A surface that mixes charged side chains with exposed aromatic rings poses a chemical problem: a binder must cover the greasy patches while offering partners to the polar groups it takes away from water. The target here, a plasmid stabilization system protein from Cyanobacteriota, has such a surface.

Target sequence: MILQAGLIVKIRISRSANKFLEKLDANSRKSVLTKIGILKTCLETQNVYPPEELDIKKLKGELKGFSRIRVGKMRVIFEIGKETDQIFIYEINFRGNIYD

The starting binder is a helical minibinder of 82 residues: GLAEVRRLARAVPEGIRRVDLSNLAAYERLMDSIDRAIERAEAAGGPEGEEHADDFRFKRRLVEAEARLTRFRERLRRRQQQ

Predicted complex (target, then binder):
Amino acid sequence: MILQAGLIVKIRISRSANKFLEKLDANSRKSVLTKIGILKTCLETQNVYPPEELDIKKLKGELKGFSRIRVGKMRVIFEIGKETDQIFIYEINFRGNIYD
Amino acid sequence: GLAEVRRLARAVPEGIRRVDLSNLAAYERLMDSIDRAIERAEAAGGPEGEEHADDFRFKRRLVEAEARLTRFRERLRRRQQQ
Repeated sequence: MILQAGLIVKIRISRSANKFLEKLDANSRKSVLTKIGILKTCLETQNVYPPEELDIKKLKGELKGFSRIRVGKMRVIFEIGKETDQIFIYEINFRGNIYD
Repeated sequence: GLAEVRRLARAVPEGIRRVDLSNLAAYERLMDSIDRAIERAEAAGGPEGEEHADDFRFKRRLVEAEARLTRFRERLRRRQQQ
């Protein structure tokens, strides 16, 4: 057991994103959760740049401030709350071209 | 005090569940109610007060994000109809 705490990043997931995850097949759900977990680990180790494998893009215009992770045909819309060390997962869907 | 904050911790999620985010007036009333809940939790203070304040701030972020995404999707749908 680690006796000293390092940086802990909390994942907060919206109700709609949770419902989307519950409806996914097991392989797709695992793929999404794996990439979210990689983002969490990256932030907890204080890596100042995300791994290229996450395929993160900052959104523009009306969605400025949000980012997305690409998982195959799926997109995970999220925001990093740096002040609170949290990742907010707002939406997961299949509308990749809309968020690209 | 903490008694009011605990009541709000039960009421805010119910308000979020019931809101029609495409209705501007309803959205504004919900956001105001969450802002008041944050204020009460901060005033109550202590570990429990701050934990509730953090949870209310999270819920506020979620509501705002969902409203923005809802409006974005509605705007795109209308453009596709034209």

All structures and binding effects described here are computed predictions rather than measurements. Each design changes the parent sequence, meaning the best binder so far, and is compared with it.

## R61Q and R71I

On the binder's third helix, Arg61 forms a salt bridge with target Glu79 and rests against target Phe88, while Arg71 has no lasting contact. Would the R61Q, R71I variant bind less well than the parent sequence?

Yes, it is predicted to bind less well. Gln61 still touches Phe88 and hydrogen-bonds to target Glu79 and Tyr90; Ile71 stays uninvolved. The lost charge pair is a plausible cause, though the two changes cannot be separated.

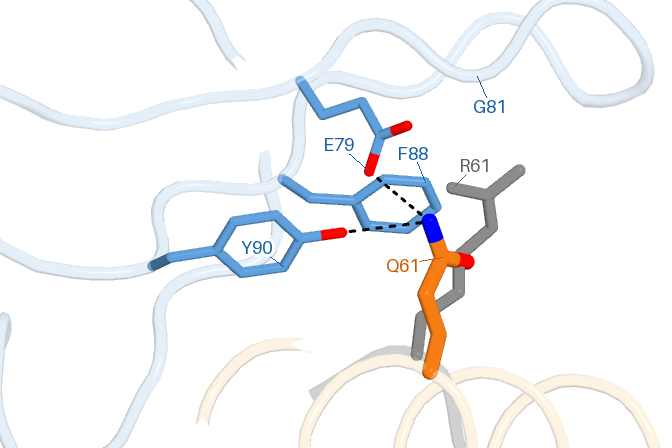
R61Q, with the old side chain gray, the new one orange, and target Glu79, Phe88 and Tyr90 blue. In every panel, a dashed line is a polar contact in that particular model; the text counts only contacts that most of the models share.

## R68N

Further along that helix, binder Arg68 hydrogen-bonds to the backbone of target Glu62 and Lys64 and lies against target Phe66. Would ordering R68N give you a better binder?

No, a far worse one is predicted. The variant cannot be placed reliably on the target. Asparagine can donate hydrogen bonds, but is probably too short to reach this loop.

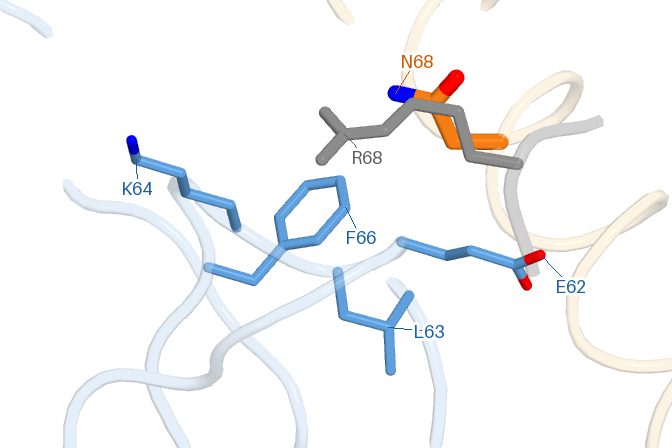
R68N beside target Glu62, Lys64 and Phe66.

## D54Y and R68G

Binder Asp54, early in the third helix, pairs with target Arg12, while Arg68 holds the target loop. Does combining D54Y with R68G improve binding, or is it a liability?

It is a large predicted liability, and no dependable complex emerges. Tyrosine removes a negative charge and glycine removes the side chain that reaches the loop, so either could contribute.

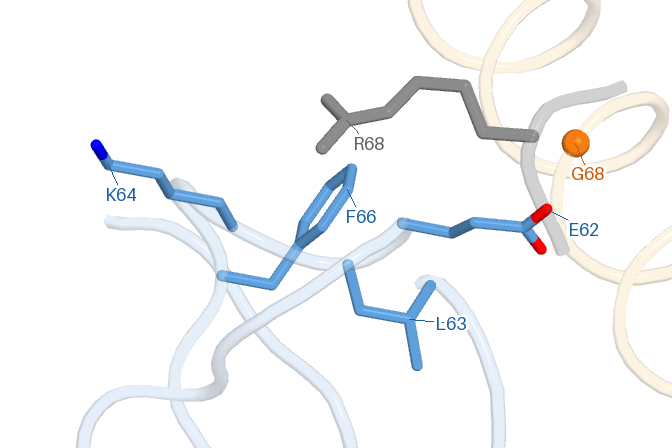
R68G beside target Glu62, Lys64 and Phe66.

## R61H

R61H puts a small ring in place of the binder arginine that meets target Glu79 and Phe88. Does it compromise binding?

Yes, severely, according to the prediction, and the binder's placement becomes uncertain. Histidine is shorter and mostly uncharged at neutral pH, so it probably cannot sustain the salt bridge.

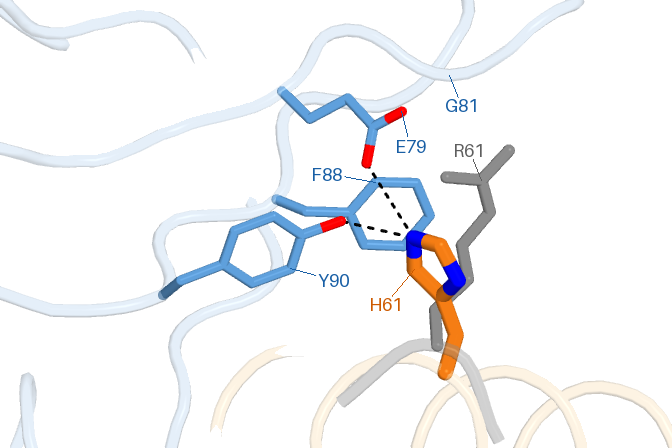
R61H near target Glu79, Phe88 and Tyr90.

## L69Y

Binder Leu69, on the third helix, nestles among target Leu63, Phe66 and Glu91. Does L69Y do anything to binding at all?

Yes, it greatly weakens predicted binding. There is no trustworthy arrangement to inspect, but a rigid ring with a polar tip may not fit the space that leucine fills.

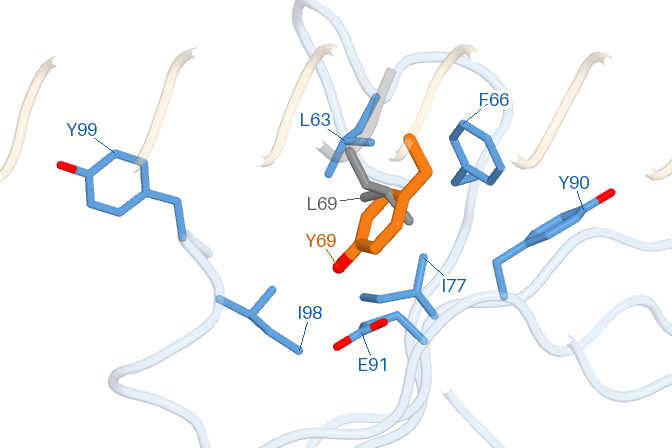
L69Y among target Leu63, Phe66, Tyr90 and Glu91.

## R68P and R75Q

Two binder arginines engage target Glu62: Arg68 through its backbone and Arg75 through a salt bridge. Would the R68P, R75Q variant bind less well than the parent sequence?

Yes, far less well in the prediction, with no convincing bound position. Both positive charges are gone, and proline, lacking a backbone amide hydrogen, may also distort the helix.

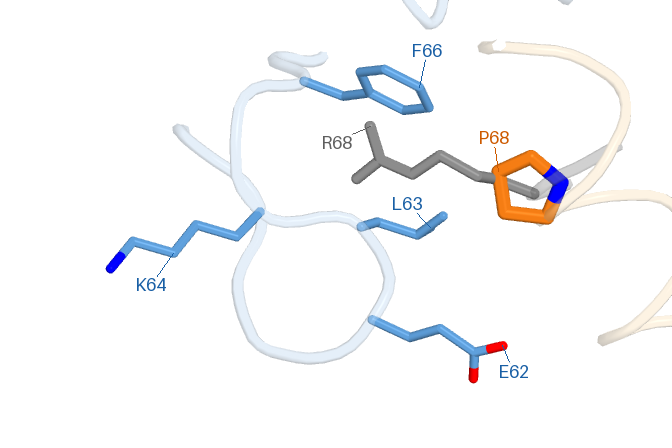
R68P laid onto the parent's pose, near target Glu62, Lys64 and Phe66.

## R17E and D54E

On the binder's first helix, Arg17 lies against target Arg15, another positive residue. Binder Asp54 pairs with target Arg12. Would ordering R17E with D54E give you a better binder?

Yes, a far better one is predicted, and both changes enter the parent sequence. Glu17 forms a salt bridge with target Lys19, and both it and binder Ile16 make backbone hydrogen bonds to target Arg15. Glu54 has no persistent contact in this model. Binder Phe58 and Leu62 pick up target Gln86 and Arg12 respectively, while binder Phe72 leaves target Ile98. An acid facing a positive target helix is a likely explanation, although neither change is tested alone.

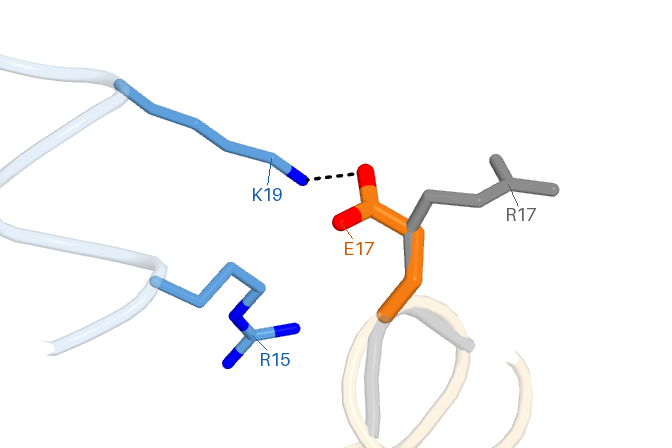
R17E near target Arg15 and Lys19, with the old binder laid onto the new pose.

## A65G

Binder Ala65 sets its methyl group against target Phe66 and Tyr90. Does A65G help binding, or is it a liability?

It improves predicted binding and is carried forward. Gly65 only grazes the two rings. Glycine usually destabilizes a helix, and the contacts do not explain the gain.

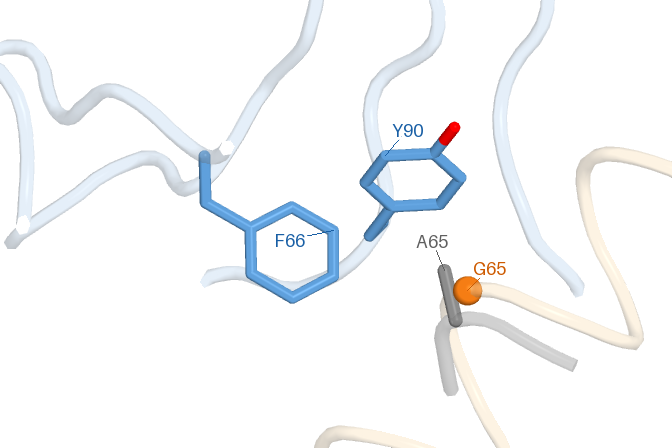
A65G facing target Phe66 and Tyr90.

## V19I and E66D

Val19, in a binder loop, makes a backbone hydrogen bond to target Arg15. Binder Glu66, on the third helix, touches target Ser14 and hydrogen-bonds to the side chain and backbone of target Ser16. Do V19I and E66D together compromise binding?

Yes, predicted binding falls. Both new residues keep those contacts, but binder Arg61 loses a hydrogen bond it makes to target Tyr90 in the parent. These conservative changes may shift the helix, though which is responsible is unclear.

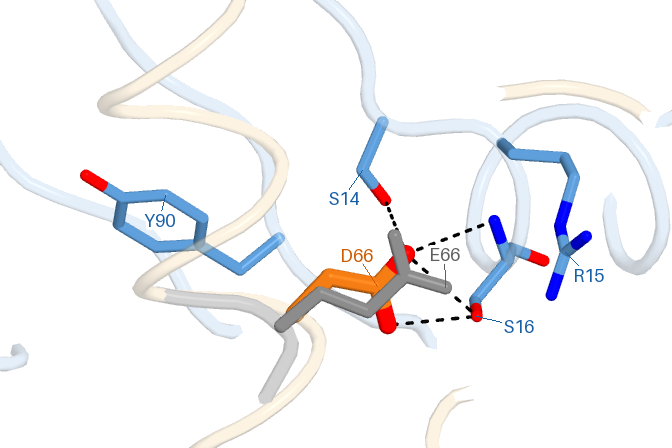
E66D near target Ser14, Arg15 and Ser16.

## F58A

Binder Phe58, on the third helix, leans on target Arg12 and Phe88. Does trimming it with F58A do anything to binding?

Yes, it strengthens predicted binding and joins the parent sequence. Ala58 touches only Arg12, and binder Asp55 regains the salt bridge to that arginine seen in the starting design. Removing the ring may give the charges room to pair.

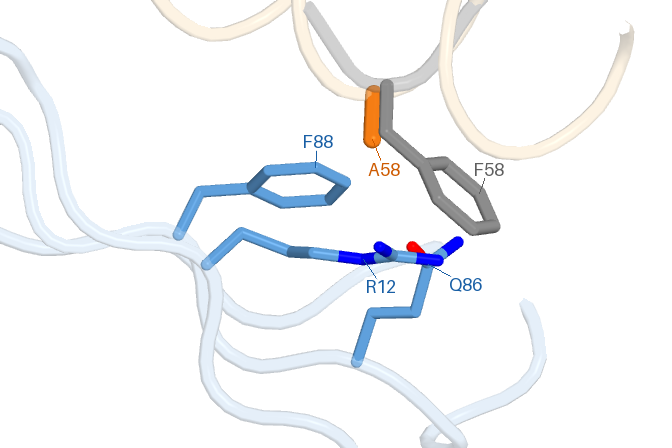
F58A beside target Arg12, Gln86 and Phe88.

## Y27F and F72P

Tyr27, on the binder's second helix, makes no regular target contact, whereas Phe72, on the third, covers target Glu62 and Leu63. Would the Y27F, F72P variant bind less well?

Yes, it is expected to bind far less well. The binder sits differently, and neither new residue keeps hold of the target. Proline is the likelier culprit, since it removes a contacting ring and can kink a helix.

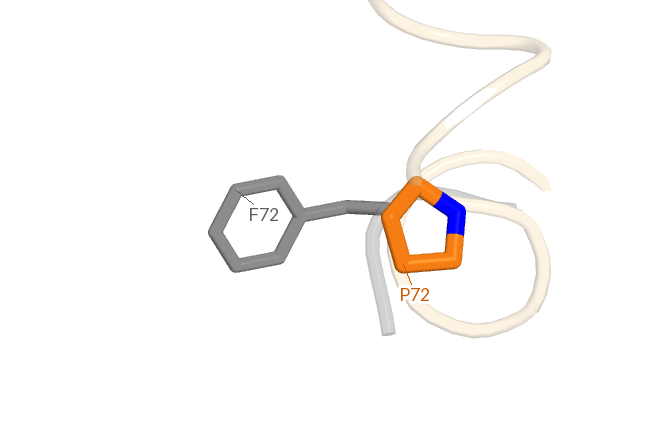
F72P, with the old binder laid onto the new pose and no target residue close enough to draw.

## R68D and L76R

Binder Arg68 grips the target loop's backbone, and Leu76, two turns along the same helix, touches target Ile98. Would ordering R68D with L76R get you a better binder?

No, the prediction is a far worse one. Asp68 still meets target Phe66 but loses the hydrogen bonds, as expected of a side chain that cannot donate them. Arg76 bonds to the backbone of target Gly96 and Tyr99 and rests on the latter, apparently without compensating.

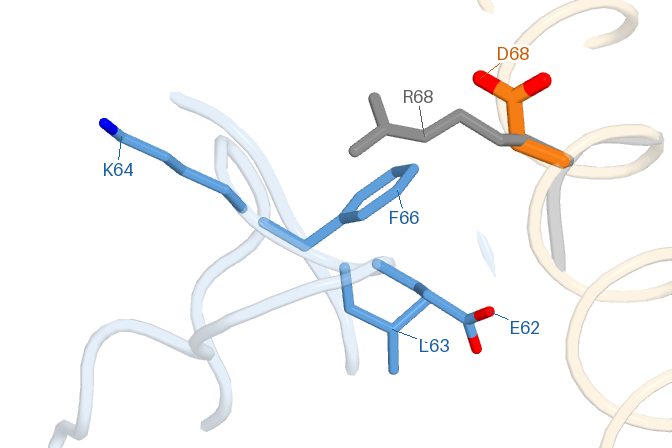
R68D beside target Glu62, Lys64 and Phe66.

## E66M

E66M puts a nonpolar chain where binder Glu66 touches target Ser14 and bonds to target Ser16. Is this an improvement or a liability?

It is a predicted liability. Met66 contacts target Ser14, Tyr90 and Glu91, but the Ser16 bonds vanish. Binder Ile16 also loses its bond to target Arg15, and binder Leu76 leaves target Ile98. Added packing seems a poor substitute for a hydrogen-bond acceptor here.

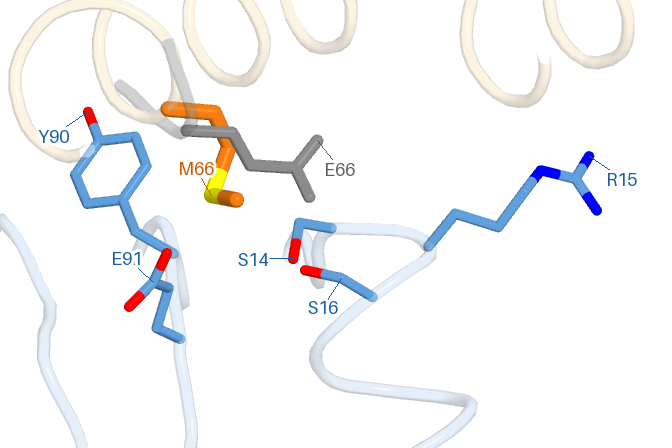
E66M near target Ser14, Ser16, Tyr90 and Glu91.

## R61Y and L62E

Binder Arg61 engages target Glu79, Phe88 and Tyr90, while its neighbor Leu62 fits among target Arg12, Ile13, Ser14, Phe88 and Tyr90. Do R61Y and L62E compromise binding?

Yes, computed binding drops sharply. Tyr61 still touches Phe88 but trades the Glu79 salt bridge for a hydrogen bond. The new glutamate bonds to the Ser14 backbone and otherwise contacts only Phe88. Binder Glu17 and Glu66 lose their bonds to target Lys19 and Ser16 respectively, and binder Lys59 approaches the like-charged target Arg12. A charge in leucine's greasy seat may compound the loss of arginine.

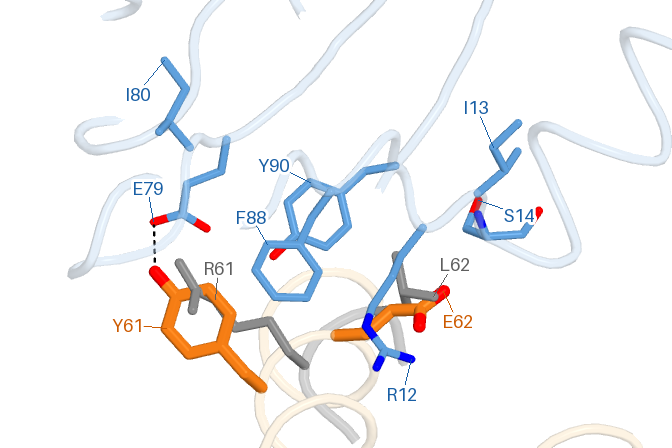
L62E and R61Y among target Arg12, Ser14, Glu79, Phe88 and Tyr90.

## I16V and R75E

Binder Ile16 makes a backbone hydrogen bond to target Arg15, and binder Arg75 pairs with target Glu62. Do I16V and R75E do anything to binding at all?

Not really: predicted binding is about the same, and the parent sequence stays. Val16 keeps the backbone bond, Glu75 finds no stable partner, and binder Leu69 loses touch with target Leu63. The salt bridge appears dispensable, unless valine offsets its loss.

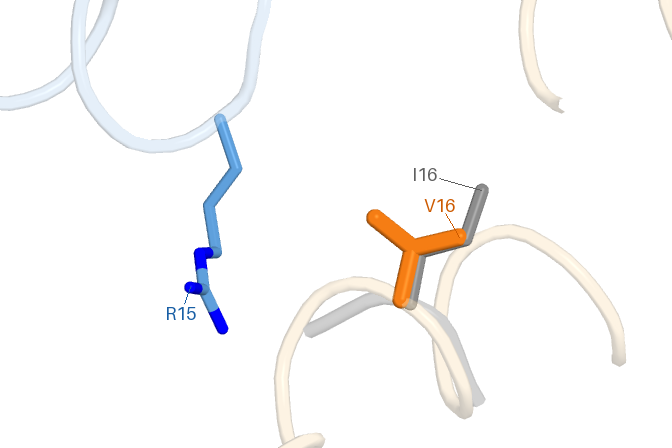
I16V next to target Arg15.

## R61W

R61W sets a large aromatic ring where binder Arg61 meets target Glu79, Phe88 and Tyr90. Would this variant bind less well than the parent sequence?

Yes, less well by prediction. Trp61 hydrogen-bonds to Glu79 and Tyr90 and lies against Glu79 and Phe88, while binder Glu54 sits near the like-charged target Asp85. As with the other replacements here, a neutral side chain seems unable to make up for the salt bridge.

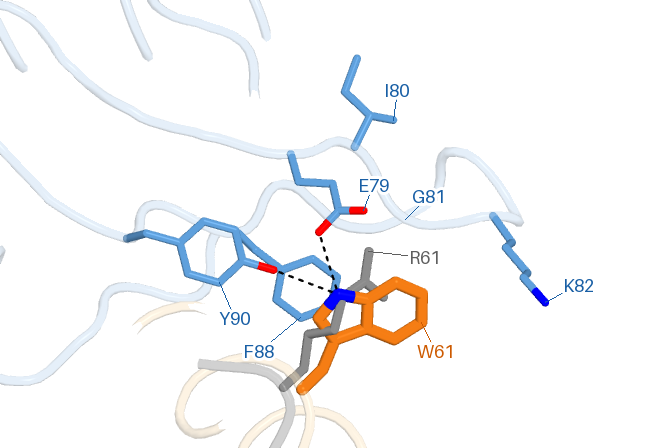
R61W near target Glu79, Phe88 and Tyr90.

## What the target asks of a binder

The best design carries R17E, D54E, F58A and A65G, and is predicted to bind far better than the start: GLAEVRRLARAVPEGIERVDLSNLAAYERLMDSIDRAIERAEAAGGPEGEEHAEDFRAKRRLVEGEARLTRFRERLRRRQQQ

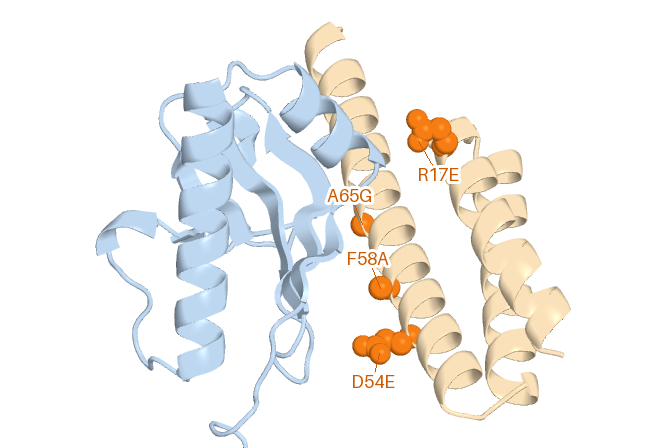
The whole final complex, with the target pale blue, the binder pale orange and side chains that differ from the start as orange spheres.

The predictions favor a long helix with a nonpolar center and polar anchors around it. Binder Leu62 and Leu69 cover the patch around target Phe66, Phe88 and Tyr90, and binder Phe72 extends the packing to target Leu63. Arginine is preferred at binder position 61, to pair with target Glu79, and at 68, to reach the target loop's backbone. Glutamate at binder position 66 suits target Ser16.

The favored design also answers the target's positive residues with acids: binder Glu17 meets Lys19, Glu54 meets Lys10 and Arg12 in the final model, and Asp55 meets Arg12. Binder residues 16, 17 and 19 add backbone hydrogen bonds to target Arg15. Binder Arg73 pairs with target Glu91 but is never varied, and Arg75 looks negotiable.

Small residues at binder positions 58 and 65 fare better despite touching less. The predictions argue against replacing Arg61 or Arg68 and against tyrosine at 69. With less certainty, because those changes come in pairs, they also disfavor a charge at 62 and proline within the binding helix.